# Minibinder interface with a pyridoxamine 5'-phosphate oxidase family protein

The target is a pyridoxamine 5'-phosphate oxidase family protein from Actinomycetes.

Target sequence: MSADADTTTGNAEITEQDVRNKLTGILATTSIDLATSKDGVNWCSSAFFAHLDDDPFRLTLILESGGRTLEALRANPNVGIKVVSGGFTDPFAQGLATVEVRDPADREETFQALVQKEPMIEPFFATPVEALLVHVDWWRVTHVGAGWLPGRRLDRVSA

The site is mostly helical and runs from target R107 to the loop residues T127 and P128. It combines the acidic side chains of E108 and E122 with a nonpolar surface that includes F111, V115, P119, M120, P123, F124 and F125.

The binder is a 63-residue minibinder with three helices.

Starting sequence: SDEYLKKRAKLYVEKYPKEMVKAMIEFLKFLVKNAKGYLSDESLEGIKKFKDFLVEAFKEKNQ

Predicted complex (target, then binder):
């Protein structure tokens, strides 16, 4: 058996399922970074998030009603997203998405998904917040420590 | 609404262990005292209200 571990074999190739599994692990973390833009001015913020229906392309979160992030998203629903699971060499995911502000009648689904993931979010339901859906177009999953550089792209598949 | 928040506070006390509820109460006290300028006044008022309902529900369950 060859000891040259740097030789790429079929077993060493990254599959779509490998990328999905890695993404699942990344999305177990609690915070998502949002890159928003309004009138040529960029803003970067963070929010607690969950995904719906075990679908990594359907995220949900809350934002302060009068906050800069929501103001920017109402003017421009296109958002850059990033979820980090550790330091530079640990897995992270980036992507592009669009957002939708949820009807107040549908907010409970968002609150349930969030609190199920992190009970400490509960008090923030007492603040002036809006619930949002985040429709992810694609992810790019990077794991420098495992040699996933460049990152691996995963697109939403409507099948 | 106050009734919605009171209901959520009661459910929180019923669902989680005593020590977790105590930790939440202390965290909320910390936020109300220290997060002015980082959270809006309206947000802090909501948090304070939820904290008060949580304390009330905690006392009722543990009395």
């Amino acid at each position: 058996m060859s000891a040259d571990a740097d030789t790429t074999t079929g077993n060493a190739e990254i599959t779509e399922q490998d990328v999905r599994n890695k993404l699942t692990g990344i999305l177990a973390t609690t915070s998502i970074d949002l890159a928003t833009s309004k009138d040529g001015v960029n803003w970067c913020s963070s929010a607690f998030f969950a995904h719906l229906d075990d679908d990594p392309f359907r995220l949900t979160l809350i934002l302060e009603s009068g906050g800069r992030t929501l103001e920017a998203l109402r003017a421009n629903p296109n958002v850059g997203i990033k979820v980090v699971s550790g330091g530079f060499t640990d897995p992270f995911a980036q992507g592009l998405a669009t957002v939708e502000v949820r009807d107040p009648a549908d907010r409970e689904e968002t609150f349930q998904a969030l609190v199920q993931k992190e009970p400490m979010i509960e008090p923030f339901f007492a603040t002036p917040v809006e619930a949002l859906l985040v429709h992810v177009d694609w992810w790019r999953v990077t794991h420098v420590g495992a040699g996933w550089l460049p990152g691996r792209r995963l697109d939403r598949v409507s099948a | 609404s106050d009734e919605y928040l009171k209901k959520r506070a009661k459910l929180y006390v019923e669902k989680y262990p005593k020590e977790m509820v105590k930790a939440m109460i202390e965290f909320l006290k910390f936020l109300v005292k220290n997060a002015k300028g980082y959270l809006s006044d309206e947000s802090l008022e909501g948090i304070k209200k939820f904290k008060d309902f949580l304390v009330e529900a905690f006392k009722e369950k543990n009395q």

All structures and binding changes described here come from computational prediction, with no laboratory measurement. Each trial modifies the baseline, meaning the best design so far, and is compared with it. Changes are always in the binder, and residues numbered above 100 always belong to the target.

## Helix 1 and the contacts along the target's prolines

Trial 1 makes Y4F in helix 1, where the tyrosine donates a hydrogen bond to target E108. Predicted binding is essentially unchanged, and the baseline keeps Y4. The phenylalanine rests against target F111, while binder R8 gains packing against E122. These contacts may offset the lost hydrogen bond.

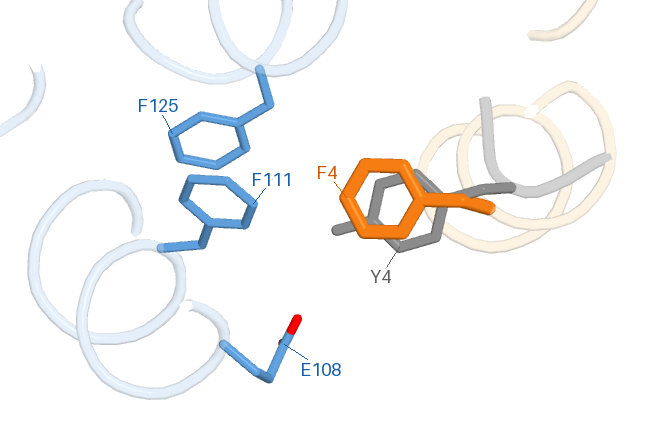
Y4F beside target E108, F111 and F125, with the old side chain in gray, the new one in orange and target residues in blue. In every panel, a dashed line is a polar contact in that particular model; only those that persist from model to model count as bonds in the text.

Trial 2 tests M20I in helix 2, replacing a methionine that lies against target P119. The change is predicted to weaken binding. Isoleucine makes no consistent contact with the target here, possibly because the shorter, branched side chain cannot reach the proline in this design.

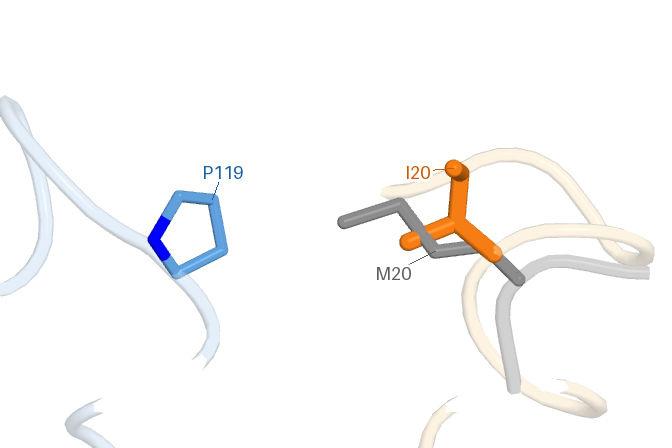
M20I next to target P119.

In trial 3, R8I replaces a helix 1 arginine that forms salt bridges with target E108 and E122 and leans on F125. The calculation strongly disfavors it and yields no reliable placement of the binder. Isoleucine has neither the charge nor the length to link the acidic residues, which is the likely cause.

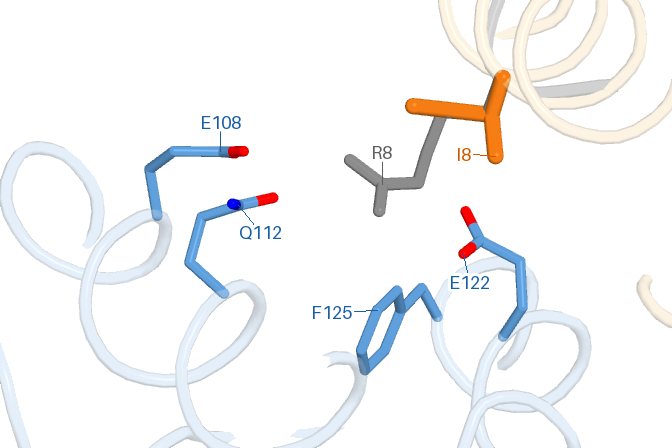
R8I, overlaid on the earlier design's pose, with target E108, Q112, E122 and F125.

## Helix 3 and the adjoining positions

Trial 4 introduces G46R in helix 3, where glycine only grazes target A126. This is predicted to impair binding severely. The bound arrangement becomes uncertain, so no arginine contacts can be assigned. A large side chain may simply not fit where the helix approaches the target.

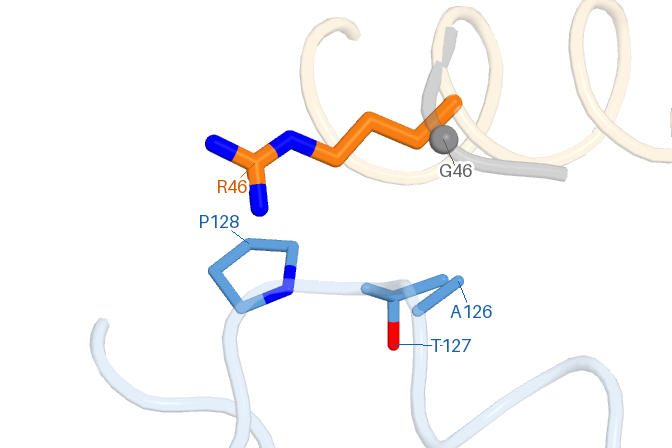
G46R near target A126, T127 and P128.

Trial 5 combines Y16F/F50K. Binder Y16, in a loop, touches target P119, and F50 in helix 3 covers E122 and P123. The pair is predicted to weaken binding greatly, and the complex cannot be modelled with confidence. Lysine might complement E122 in charge, but it gives up a ring suited to lying against proline. That is a plausible cause, although this trial alone cannot separate the changes.

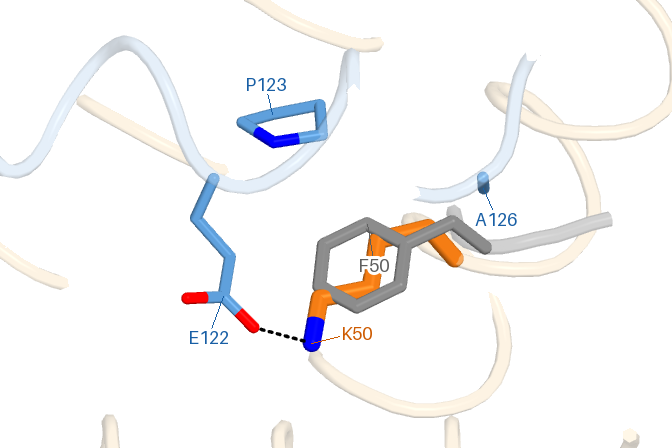
F50K with target E122, P123 and A126.

Trial 6, G46H/F50K, alters both the glycine near target A126 and the phenylalanine over E122 and P123. It is heavily disfavored by the calculation, with no dependable binding geometry. Crowding at position 46 and loss of the ring at position 50 would each fit the earlier results, and either or both could be responsible.

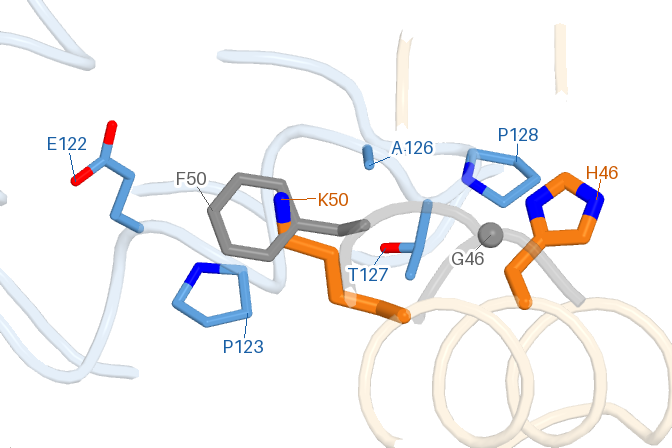
G46H/F50K alongside target E122, P123, A126, T127 and P128.

## Helix 2 and the acidic patch

Trial 7 makes V32I at a helix 2 position with no sustained target contact. The calculation finds about the same binding, so V32 stays. Isoleucine does not engage the target either, which probably explains why the extra carbon matters so little.

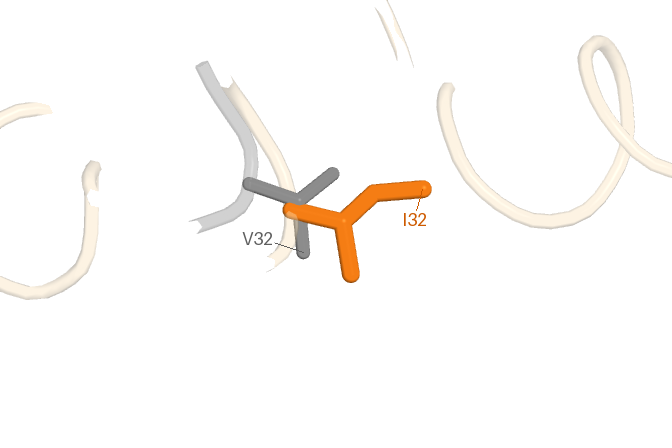
V32I, with no target residue close enough to be drawn.

Trial 8 tests R8Y/M24I. The arginine pairs with target E108 and E122 and touches F125, while M24 in helix 2 sits against M120 and P123. Predicted binding is much weaker, and the binder has no well-defined position on the target. Given R8I, the lost salt bridges are a likely cause, but the effect of M24I is unresolved.

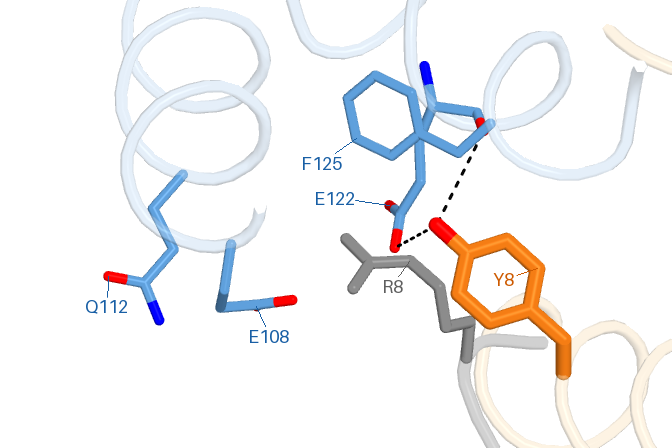
R8Y among target E108, Q112, E122 and F125.

In trial 9, F27D replaces a helix 2 phenylalanine that contacts target M120. The calculation disfavors the change. Aspartate has no persistent contact with the target, and a short, charged side chain is presumably a poor partner for nonpolar methionine.

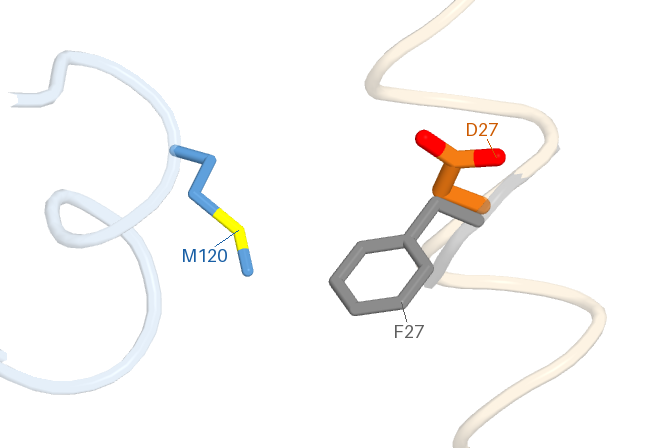
F27D beside target M120.

Trial 10 applies R8Y alone, at the arginine that meets target E108, E122 and F125. It is predicted to impair binding sharply, again leaving no trustworthy model of the complex. R8Y is therefore enough to produce a loss like that in trial 8 without M24I. An aromatic ring with a hydroxyl apparently cannot stand in for arginine's positive charge.

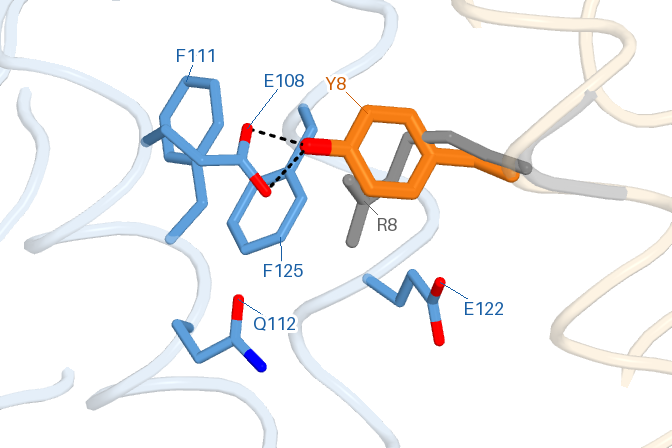
R8Y with target E108, F111, Q112, E122 and F125.

Trial 11 makes M20I/L28S in helix 2, where the methionine touches target P119 and the leucine touches P123. Together they are predicted to strengthen binding, and both enter the baseline. I20 has no regular target contact and S28 only brushes P123, but binder F27 now reaches P123 and F124, and binder L31 gains contact with F124.

Because M20I alone is disfavored, L28S accounts for the difference when I20 is present, though its effect alone is untested. The smaller serine may let helix 2 settle so that neighboring nonpolar side chains fit the target more closely.

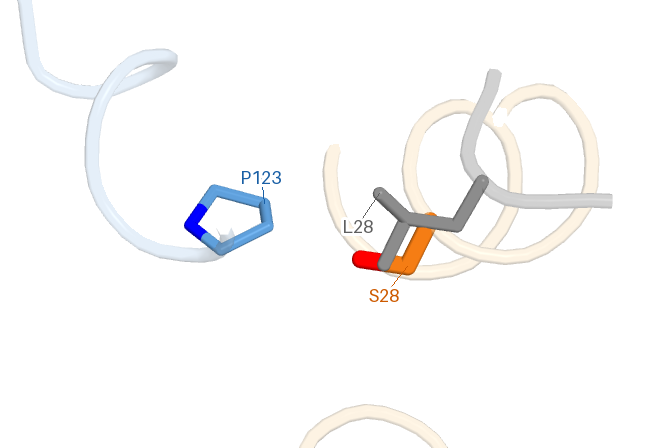
L28S next to target P123.

Trial 12 introduces R8H/L31N. Binder R8 bridges target E108 and E122 and contacts F125, while L31 lies on P123 and F124. The calculation strongly disfavors the combination and cannot place the binder reliably. Histidine is shorter than arginine and mostly neutral, and asparagine brings a polar amide to a nonpolar patch, so both could contribute.

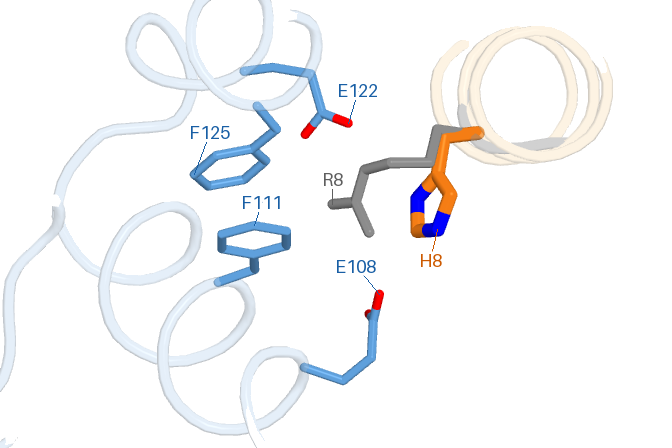
R8H, superimposed on the earlier design's pose, with target E108, F111, E122 and F125.

Trial 13 tests Y4N/M24F. The tyrosine rests against target E108 and hydrogen-bonds to it, and the methionine contacts M120 and P123. These changes are predicted to weaken binding substantially, with a structure too uncertain to give new contacts. Asparagine may fall short of E108, or the rigid phenylalanine ring may crowd a space that flexible methionine can fit. Neither change is isolated.

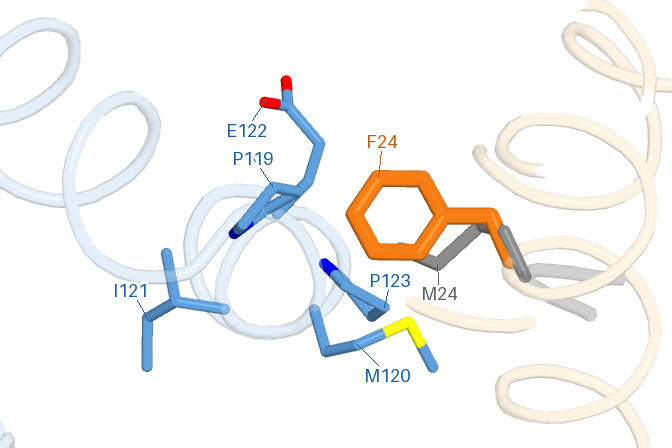
M24F facing target P119, M120, I121, E122 and P123.

## The nonpolar surface from target V115 to T127

Trial 14 makes F27A, at a ring that now contacts target M120, P123 and F124. The change is predicted to impair binding. Alanine retains only a glancing contact with M120. Together with F27D, this suggests that position 27 needs bulk as well as nonpolar character.

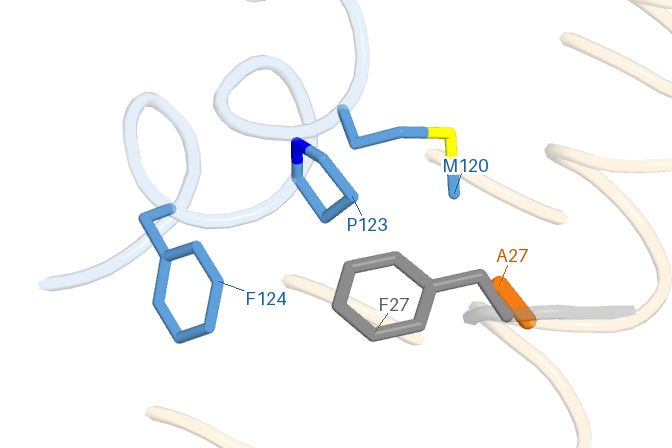
F27A with target M120, P123 and F124.

In trial 15, I47V shortens a helix 3 side chain that touches target P123 and T127. It is disfavored by the calculation. Valine keeps the contact with P123 but loses T127, so isoleucine's extra carbon seems to supply the reach to the target's loop.

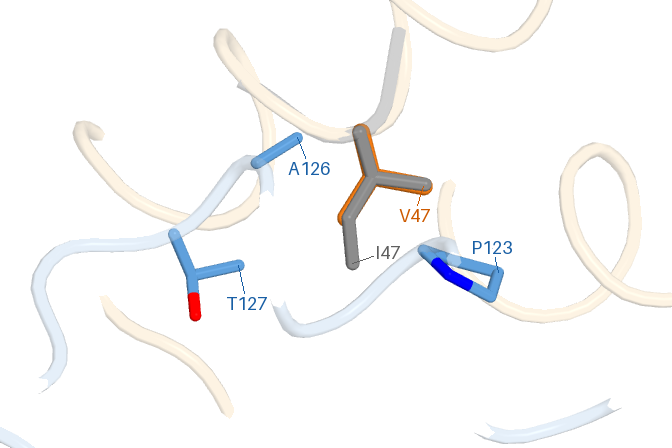
I47V near target P123, A126 and T127.

Trial 16 applies Y16F alone to the loop tyrosine beside target P119. The change is predicted to improve binding and is carried forward. F16 lies against both V115 and P119, and binder K15 gains a hydrogen bond to target Q116. Removing the hydroxyl may let the ring sit more snugly on this nonpolar surface. The result also points to F50K as the problem in trial 5, although the baseline differs.

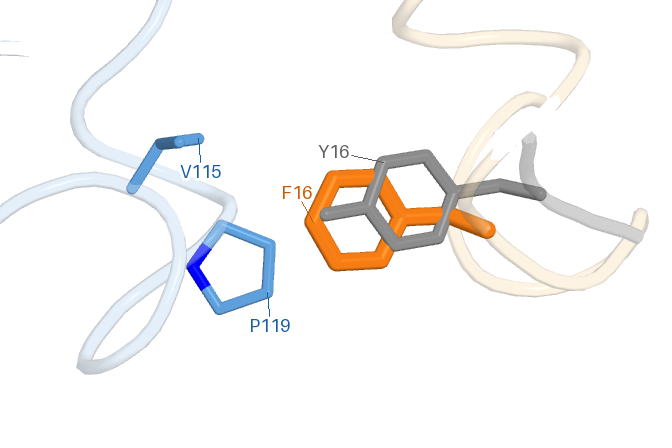
Y16F beside target V115 and P119.

Trial 17 tests M24V, replacing the methionine that sits against target M120 and P123. The calculation favors it, and it joins the baseline. Valine keeps both partners, while binder Y4 loses a contact with F111 and binder F27 loses one with P123. The contacts do not explain the gain. One possibility is that a compact side chain fills this space with less flexibility to give up.

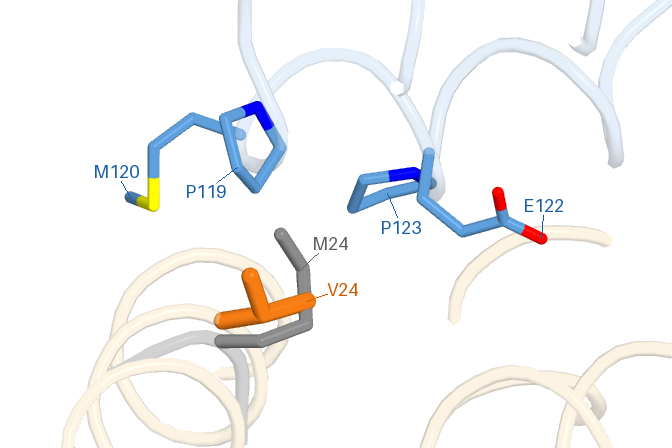
M24V with target P119, M120, E122 and P123.

## The whole interface

The best design is that of trial 17, which carries Y16F/M20I/M24V/L28S. It is predicted to bind far better than the starting design, and its interface is modelled with confidence. In this model, binder I20 does touch target P119.

Final sequence: SDEYLKKRAKLYVEKFPKEIVKAVIEFSKFLVKNAKGYLSDESLEGIKKFKDFLVEAFKEKNQ

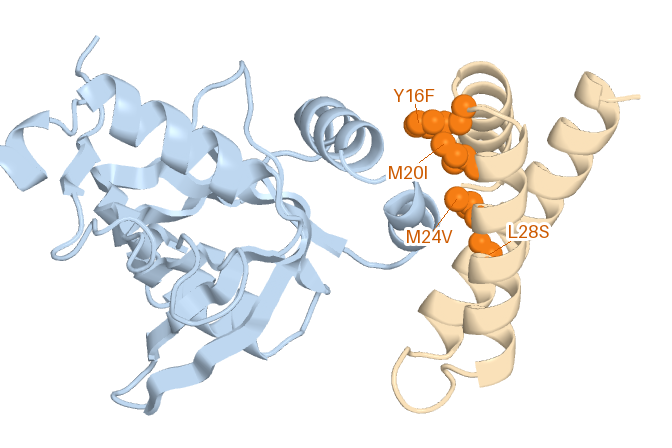
The final complex, with the target in pale blue, the binder in pale orange and side chains that differ from the start as orange spheres.

The predictions favor a binder with a charged anchor beside a closely fitted nonpolar face. The anchor is arginine at binder position 8, paired with target E108 and E122. On the nonpolar face, they favor phenylalanine at 16 against V115 and P119, compact valine at 24 against M120 and P123, phenylalanine at 27 against M120 and F124, and isoleucine at 47 spanning P123 and T127. Serine at 28 is favored together with isoleucine at 20, which is disfavored alone. Binder L31 and F50 also appear worth keeping, though they are changed only in combinations. Position 4 tolerates either tyrosine or phenylalanine, and position 32 either valine or isoleucine.

The predictions argue against replacing binder R8, putting a small or acidic side chain at 27, shortening I47, or placing a large side chain at G46. With less certainty, because the evidence comes from paired changes, they also argue against a bulky ring at 24 and polar or charged side chains at 31 and 50.